# Nanobody swaps against TsaE

The target is tRNA threonylcarbamoyladenosine biosynthesis protein TsaE, from Acidobacteriota.

Target sequence: MTESETQTTRSEAETGAVGRDVAKTLGSGSVVLLSGDLGVGKTAFVRGMAEGLGIDPADVSSPTFTLVQEYRGGRLPLYHVDLYRLKSIEVPDLGLDEITLAGGVTAIEWPDRLPRPFAGAITVRIEHVDASTRTISIE

Starting nanobody, numbered sequentially: QVQLAESGGGLVQPGGSLRLSCSASGGAFFLYVMGWYRQAPGKQRELVASIEPAGDDTTNYADSVKGRFTISRDNVEKRVYLEMNNLKPEDTAVYYCNAKFFLTEYWGQGTQVTVSS

Here is the predicted structure of the unmutated complex.
């Protein structure tokens, strides 16, 4: 049986705080897969992860158009990937295998576009409940 | 929901040793800050020791137990331990396992430790 954790958040700040607490468990080569609808809070979660790694959260912005961003300044670099604009056949061009082997933490938004799974990845699903409330499931 | 179960309590003479164990089930153990708290009759529950989630190894101890107690965790078996050495009568209490993640906190039912001659 896969063990999972579910939390309820009542603001964007709380969604970030969950990301900060998840970051305590992350090491070199960790991959975090972030699922959820547009605007649900995935980037806020990543901003929290950056904070938990000691990276300035103000540096974090959505990489929807840049595809991959790297943030430094904490205990590990954070690679922030957004696959929203790509089809699965286009994803290998990003070189994600090389990025995940570079020794930092990789956060991937819209992971259903991945052509193959990442073994050992932490899966985070953020779901809308109402205007300010989300559920966050972590596996 | 996380279920926590303590074991290893008992009666011991001053200067003796005990090892407490806490098993966790039903949740994502790797996410939790794990801890041991104790409560003597008529007193408030107090932190004894805590250990950060997997990959961090950071531990914290109450001043009254430093050098005598050691907390550790086994992330594969999903257990947390408290090695208690050189026990004193003032260590007599019910010991509770605790797990925290974000705003959520879980408690075990407790195990009695009695230090008496």
């Amino acid at each position: 049986m896969t063990e999972s954790e579910t939390q309820t958040t009542r603001s964007e700040a709380e969604t970030g705080a969950v990301g900060r607490d998840v970051a305590k468990t992350l090491g070199s080569g960790s991959v975090v897969l972030l699922s959820g609808d547009l605007g649900v809070g995935k980037t806020a979660f990543v901003r929290g992860m950056a904070e938990g790694l000691g990276i300035d959260p103000a540096d974090v912005s959505s990489p929807t158009f840049t595809l991959v961003q790297e943030y430094r300044g904490g205990r590990l670099p954070l690679y922030h990937v957004d696959l929203y604009r790509l089809k699965s056949i286009e994803v290998p061009d990003l070189g994600l295998d090389e990025i995940t082997l570079a020794g930092g933490v990789t956060a991937i938004e819209w992971p259903d576009r991945l052509p193959r799974p990442f073994a050992g990845a932490i899966t985070v699903r953020i779901e809308h409940v109402d205007a300010s409330t989300r559920t966050i499931s972590i596996e | 929901q996380v279920q926590l179960a303590e074991s290893g309590g008992g009666l011991v003479q001053p200067g003796g040793s005990l090892r407490l164990s806490c098993s966790a089930s039903g949740g994502a153990f790797f996410l939790y800050v794990m801890g041991w708290y104790r409560q003597a009759p008529g007193k408030q529950r107090e932190l004894v020791a805590s250990i950060e989630p997997a990959g961090d190894d950071t531990t914290n101890y109450a001043d009254s137990v430093k050098g005598r107690f050691t907390i550790s965790r086994d992330n594969v078996e999903k257990r947390v331990y408290l090695e208690m050495n050189n026990l004193k009568p003032e260590d007599t209490a019910v010991y509770y396992c605790n797990a925290k993640f974000f705003l959520t906190e879980y408690w075990g039912q407790g195990t009695q430790v009695t230090v008496s001659s």

Every structure and effect described here comes from computer prediction, and none has been measured.

## Candidate 1

Q: In the binder's CDR1, L31 rests against target E5 and I138, while V33 has no lasting target contact. What do L31F and V33I do together?

A: Predicted affinity decreases sharply, and the starting design remains the running best. No reliable binding position emerges. The larger side chains may crowd the interface, but neither swap can be blamed separately.

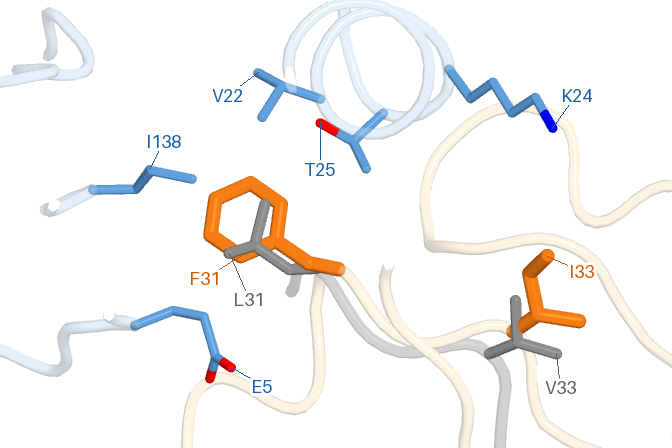
L31F and V33I near target E5, V22, K24 and I138, with old side chains gray, new ones orange and target residues blue. Dashes in these pictures mark polar contacts in a single prediction; only those that persist from model to model count as bonds in the text.

## Candidate 2

Q: Binder G27 grazes target E3 and S4, and L31 touches E5 and I138. In CDR3, F102 lies against target Q7, T9, E14, A17 and V18, with a backbone hydrogen bond to D21. How does the combination G27S, L31F and F102Y fare?

A: It ranks far lower than the running best and has no trustworthy placement on the target. L31F is shared with candidate 1, making it a suspect, though the other swaps could also contribute.

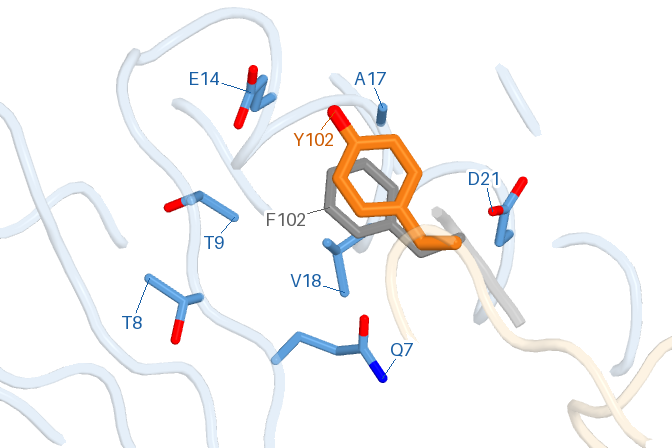
F102Y beside target Q7, T9, E14, A17, V18 and D21.

## Candidate 3

Q: What happens when L31T alone replaces the binder leucine that touches target E5 and I138?

A: The swap is expected to hurt greatly, leaving the binding position uncertain. Threonine is shorter and more polar, so it probably cannot supply leucine's hydrophobic contact with target I138. Together with the phenylalanine candidates, this suggests a site sensitive to shape as well as polarity.

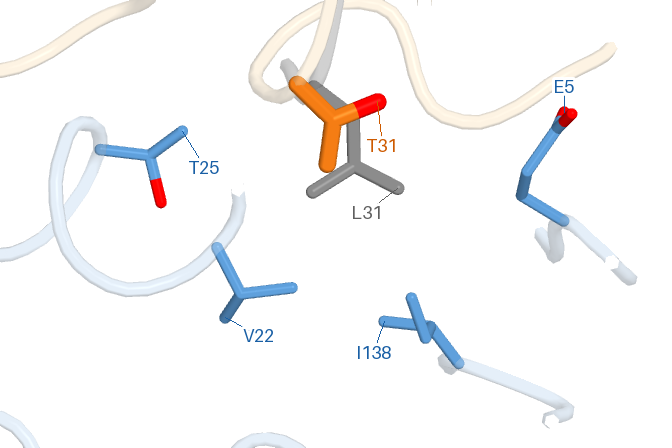
L31T near target E5, V22, T25 and I138.

## Candidate 4

Q: A54, in the binder's CDR2, only brushes target K24 and T25. What is the effect of A54Y?

A: This candidate ranks lower and is dropped. The tyrosine presses against both residues and hydrogen-bonds to the backbone of target K24. Elsewhere, binder F30 loses its packing with target T25, Y32 with E5, and F102 with T9. Accommodating the ring may shift the binder at a cost greater than the local gain.

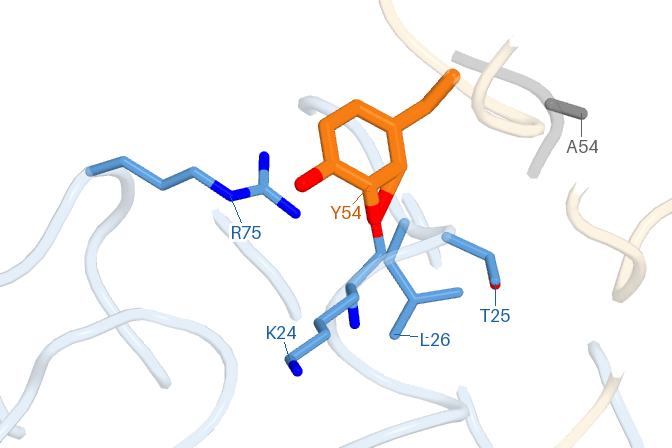
A54Y beside target K24, T25, L26 and R75.

## Candidate 5

Q: Binder F30 contacts target T25 and I122, L31 contacts E5 and I138, and F102 spans the strand at Q7 and T9 and the helix from E14 to D21. What follows from F30Y, L31N and F102W?

A: A large decrease in predicted affinity follows, with no dependable model of the complex. Polar asparagine may share threonine's problem at position 31, and tryptophan may be too bulky at 102. Their effects cannot be separated.

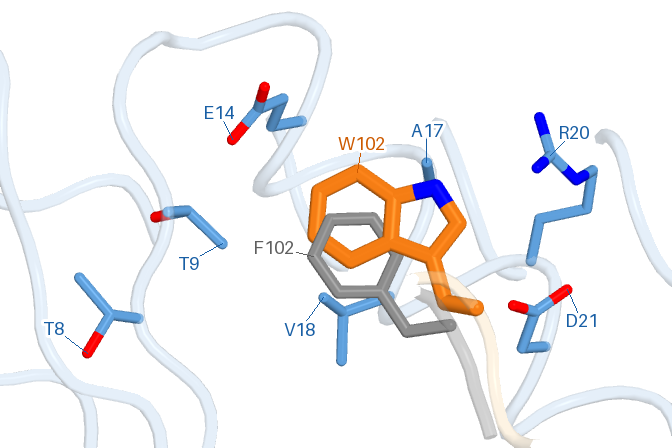
F102W, laid onto the earlier design's pose, near target T9, E14, A17, V18 and D21.

## Candidate 6

Q: Binder Y32 leans on target E5 and hydrogen-bonds to it, F30 meets T25 and I122, and F102 covers the patch around A17 and V18. How do F30L, Y32K and F102V compare with the running best?

A: They are expected to hurt severely, and the starting design stays. The binder finds no convincing position. Lysine could in principle pair with target E5, but removing three aromatic rings probably sacrifices too much packing surface.

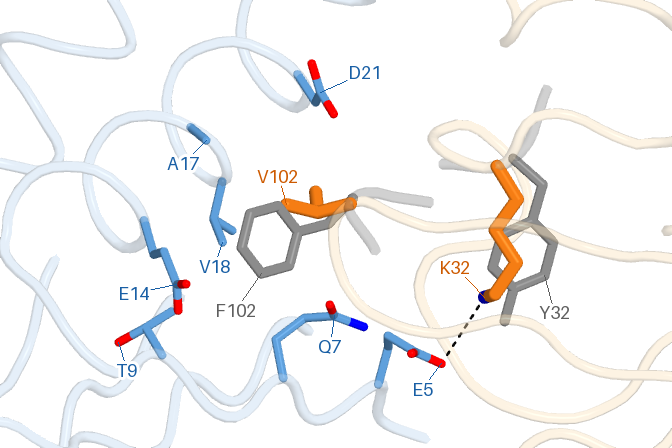
F102V and Y32K near target E5, Q7, T9, A17, V18 and D21.

## Candidate 7

Q: A28, in the binder's CDR1, touches target S4, while D57 in CDR2 makes no persistent contact. What do A28L and D57S change?

A: Predicted affinity is about the same, so neither is kept. L28 reaches target E3, S4, E5, I138 and E139, and S57 stays out of contact. Binder framework residue K78 stops packing against target E3, which may offset the leucine's wider reach.

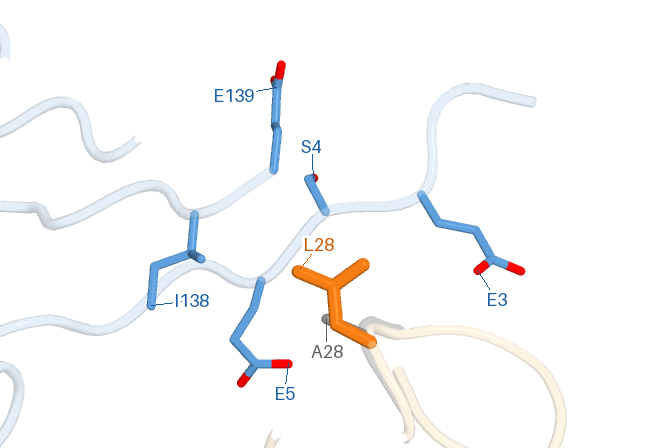
A28L among target E3, S4, E5, I138 and E139.

## Candidate 8

Q: Binder A28 touches target S4, G55 in CDR2 has no stable contact, and T104 in CDR3 hydrogen-bonds to target Q7. Where does a design with A28L, G55I and T104S rank?

A: It ranks higher and becomes the running best, carrying all three swaps forward. L28 makes the same packing contacts as in candidate 7 and adds a backbone hydrogen bond to target E5. I55 skims target G27, S104 keeps the bond to Q7, and binder K78 again loses its packing with E3. The new bond may steady CDR1 against the target strand, but no single swap earns the credit.

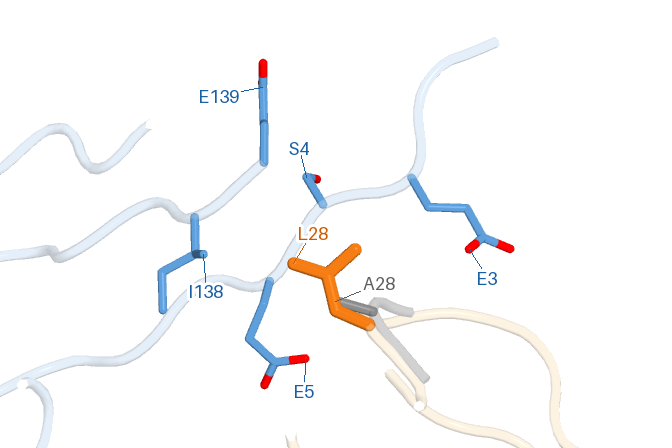
A28L with target E3, S4, E5, I138 and E139.

## Candidate 9

Q: Binder F30 sits against target T25 and I122. What does adding a hydroxyl through F30Y do?

A: Predicted affinity increases, and Y30 joins the running best. It keeps the contact with target T25 but loses I122 and shows no new hydrogen bond, so the contacts do not explain the gain. The result suggests that the companion swaps were the trouble in candidate 5, although the background differs.

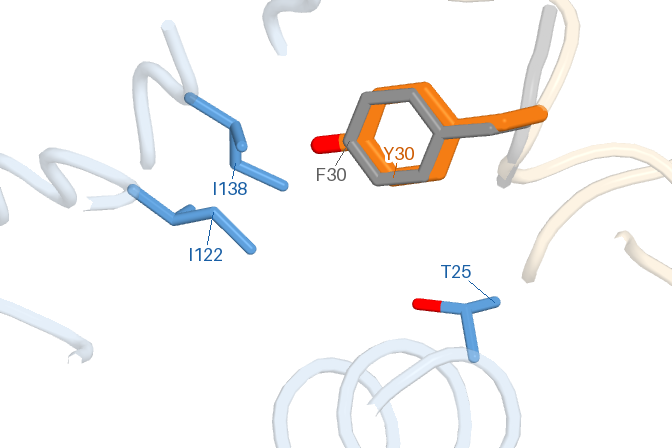
F30Y near target T25, I122 and I138.

## Candidate 10

Q: Binder V33 has no consistent partner on the target. What comes of introducing a negative charge with V33D?

A: The ranking is essentially unchanged, and the running best keeps valine. D33 forms a salt bridge with target K24. Both charged groups must shed some water to pair, which may cancel the benefit of their attraction.

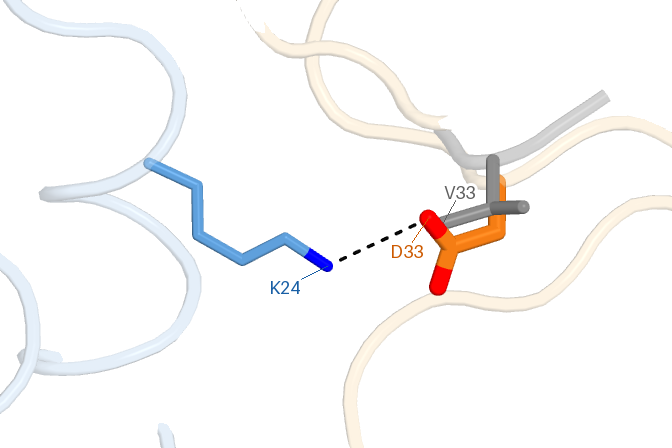
V33D beside target K24.

## Candidate 11

Q: Binder G27, in CDR1, lightly touches target E3, S4 and E5. How does G27T affect the design?

A: It is expected to hurt and is not kept. T27 hydrogen-bonds to target E5, but the backbone bond from binder L28 to E5 disappears. Glycine's flexibility may allow a loop shape that branched threonine disfavors.

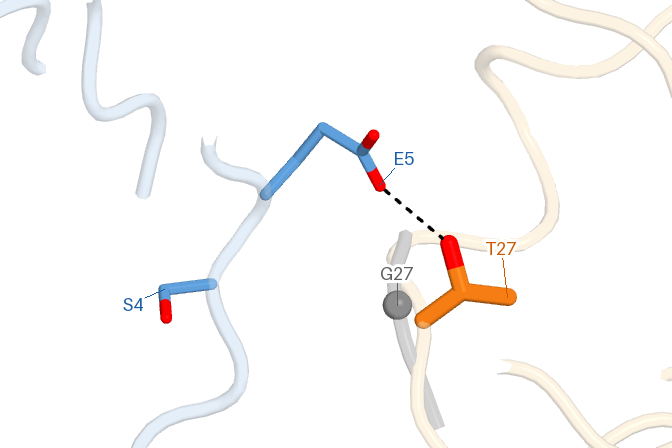
G27T next to target S4 and E5.

## Candidate 12

Q: Binder L28 nestles among target E3, S4, E5, I138 and E139, with its backbone bonded to E5. What is the result of L28M?

A: The methionine version ranks lower, so leucine stays. M28 preserves all those contacts, yet binder Y30 no longer packs against target T25. The longer, more flexible side chain may seat CDR1 differently despite touching the same residues.

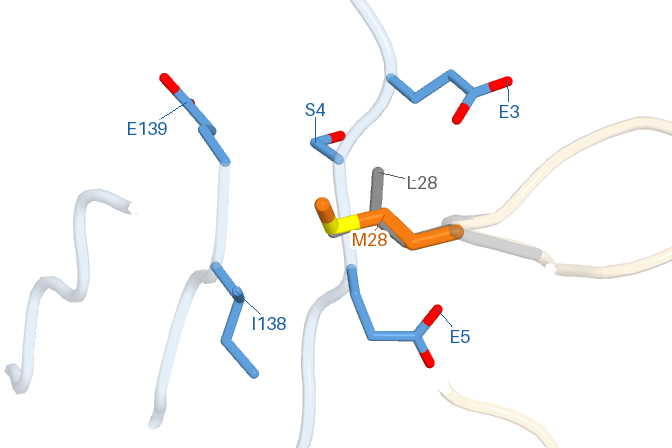
L28M among target E3, S4, E5, I138 and E139.

## Candidate 13

Q: In the running best, L28 contacts target E3 to E5, I138 and E139, I55 now rests on T25, and L103 in CDR3 brushes E14. What happens with L28A, I55G and L103F?

A: Predicted affinity decreases, and the swaps are discarded. A28 retains only faint contacts and no backbone bond to target E5, while G55 loses touch. Binder Y30 also leaves target T25, and F102 leaves T9.

There are local gains: F103 packs against target E14, the backbones of binder F103 and F101 bond to Q7, and binder S104 and Y106 bond to E5. The lost packing seems to outweigh these hydrogen bonds, though each swap's share is unknown.

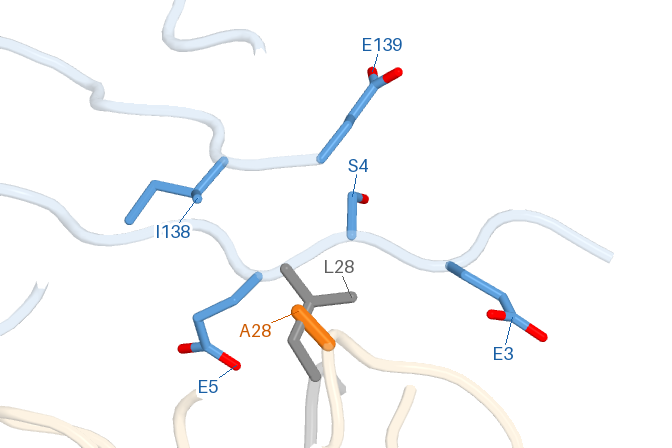
L28A near target E3, S4, E5, I138 and E139.

## Candidate 14

Q: F101, in the binder's CDR3, touches target E5, Q7 and I138 on the strands, and D21 and V22 on the helix. How does F101L fare?

A: It ranks far below the running best. L101 keeps target E5, Q7 and D21 but loses hydrophobic V22 and I138, and neighboring binder F102 loses Q7, T9 and V18. New contacts from binder L31 to target V22 and L103 to E14 do not compensate. The broad ring probably both fills the space between helix and strands and positions its neighbor.

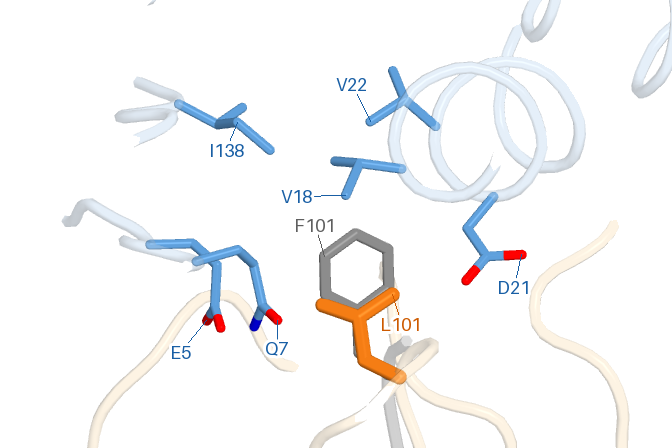
F101L among target E5, Q7, V18, D21, V22 and I138.

## Candidate 15

Q: Binder F102 lies across target Q7, T9, E14, A17 and V18. What does the corresponding swap, F102L, do?

A: Predicted affinity decreases steeply, so F102 stays. L102 touches only the target helix, at A17, V18 and D21. Binder F101 loses target V22, which binder L31 picks up. Leucine appears too small to bridge helix and strand. The earlier tyrosine, tryptophan and valine variants are consistent with a specific need for phenylalanine, but each came with other swaps.

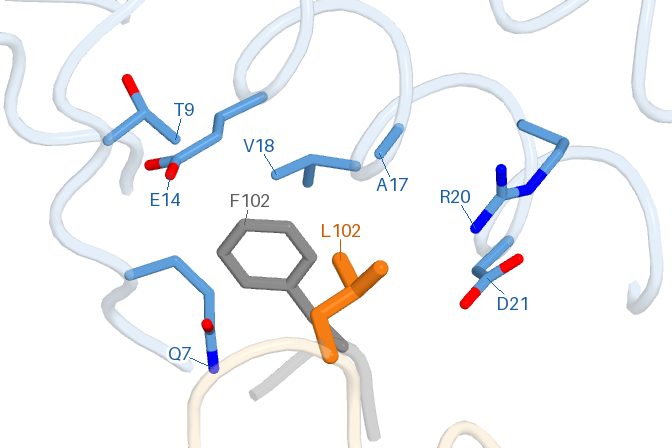
F102L near target Q7, T9, E14, A17, V18 and D21.

## Candidate 16

Q: Binder V33 lacks a regular target contact, and P53 in CDR2 rests against target T25. What is the effect of V33D with P53A?

A: The pair is expected to help, and both enter the running best. D33 forms its salt bridge with target K24, while A53 only grazes K24 and T25. Binder I55 gains a backbone-to-backbone hydrogen bond with K24, and L31 reaches target V22.

Since V33D alone made little difference, P53A appears to matter, either itself or in partnership with D33. Removing proline's constraint may let CDR2 settle against the end of the target helix.

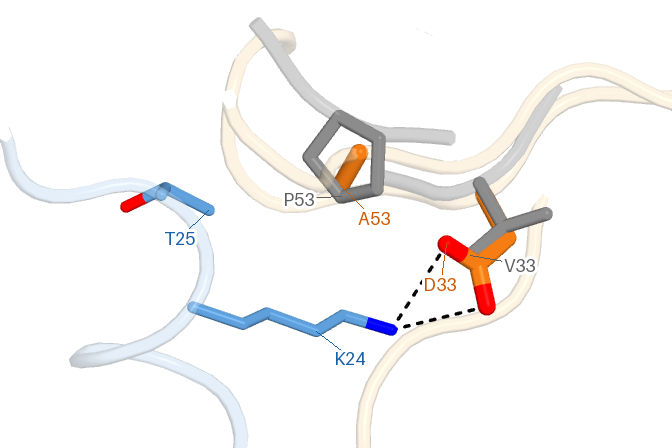
P53A and V33D beside target K24 and T25.

## What the predictions favor

Candidate 16 is the best design overall. It carries A28L, F30Y, V33D, P53A, G55I and T104S, ranks far higher than the start, and has a confidently predicted interface.

Final sequence: QVQLAESGGGLVQPGGSLRLSCSASGGLFYLYDMGWYRQAPGKQRELVASIEAAIDDTTNYADSVKGRFTISRDNVEKRVYLEMNNLKPEDTAVYYCNAKFFLSEYWGQGTQVTVSS

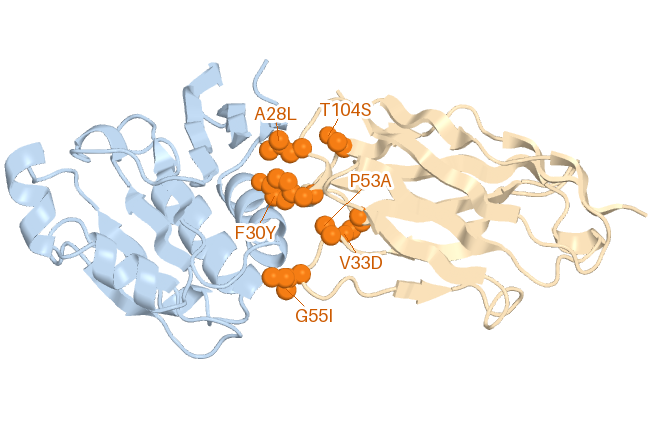
The whole final complex, with the target pale blue, the binder pale orange and side chains that differ from the start as orange spheres.

The predictions favor hydrophobic side chains spanning the target's helix and adjacent strands. Binder F101 covers target V18, V22 and I138, F102 reaches from Q7 and T9 to E14, A17 and V18, and L31 meets E5, V22 and I138. Around this core, leucine is preferred to methionine at binder position 28, near target E3 to E5, and tyrosine to phenylalanine at 30, against target T25.

Polar contacts complete the modelled interface. Target E5 bonds to binder Y32 and the L28 backbone, Q7 to S104, and D21 to the F102 backbone, while E3 pairs with binder K78. Target K24 meets binder D33 and the I55 backbone, an arrangement favored with alanine at 53.

On the binder, the predictions argue most strongly against shrinking F101 or F102 to leucine, or making L31 small and polar. They also disfavor tyrosine at 54 and threonine at 27, where a new hydrogen bond comes at the expense of existing contacts.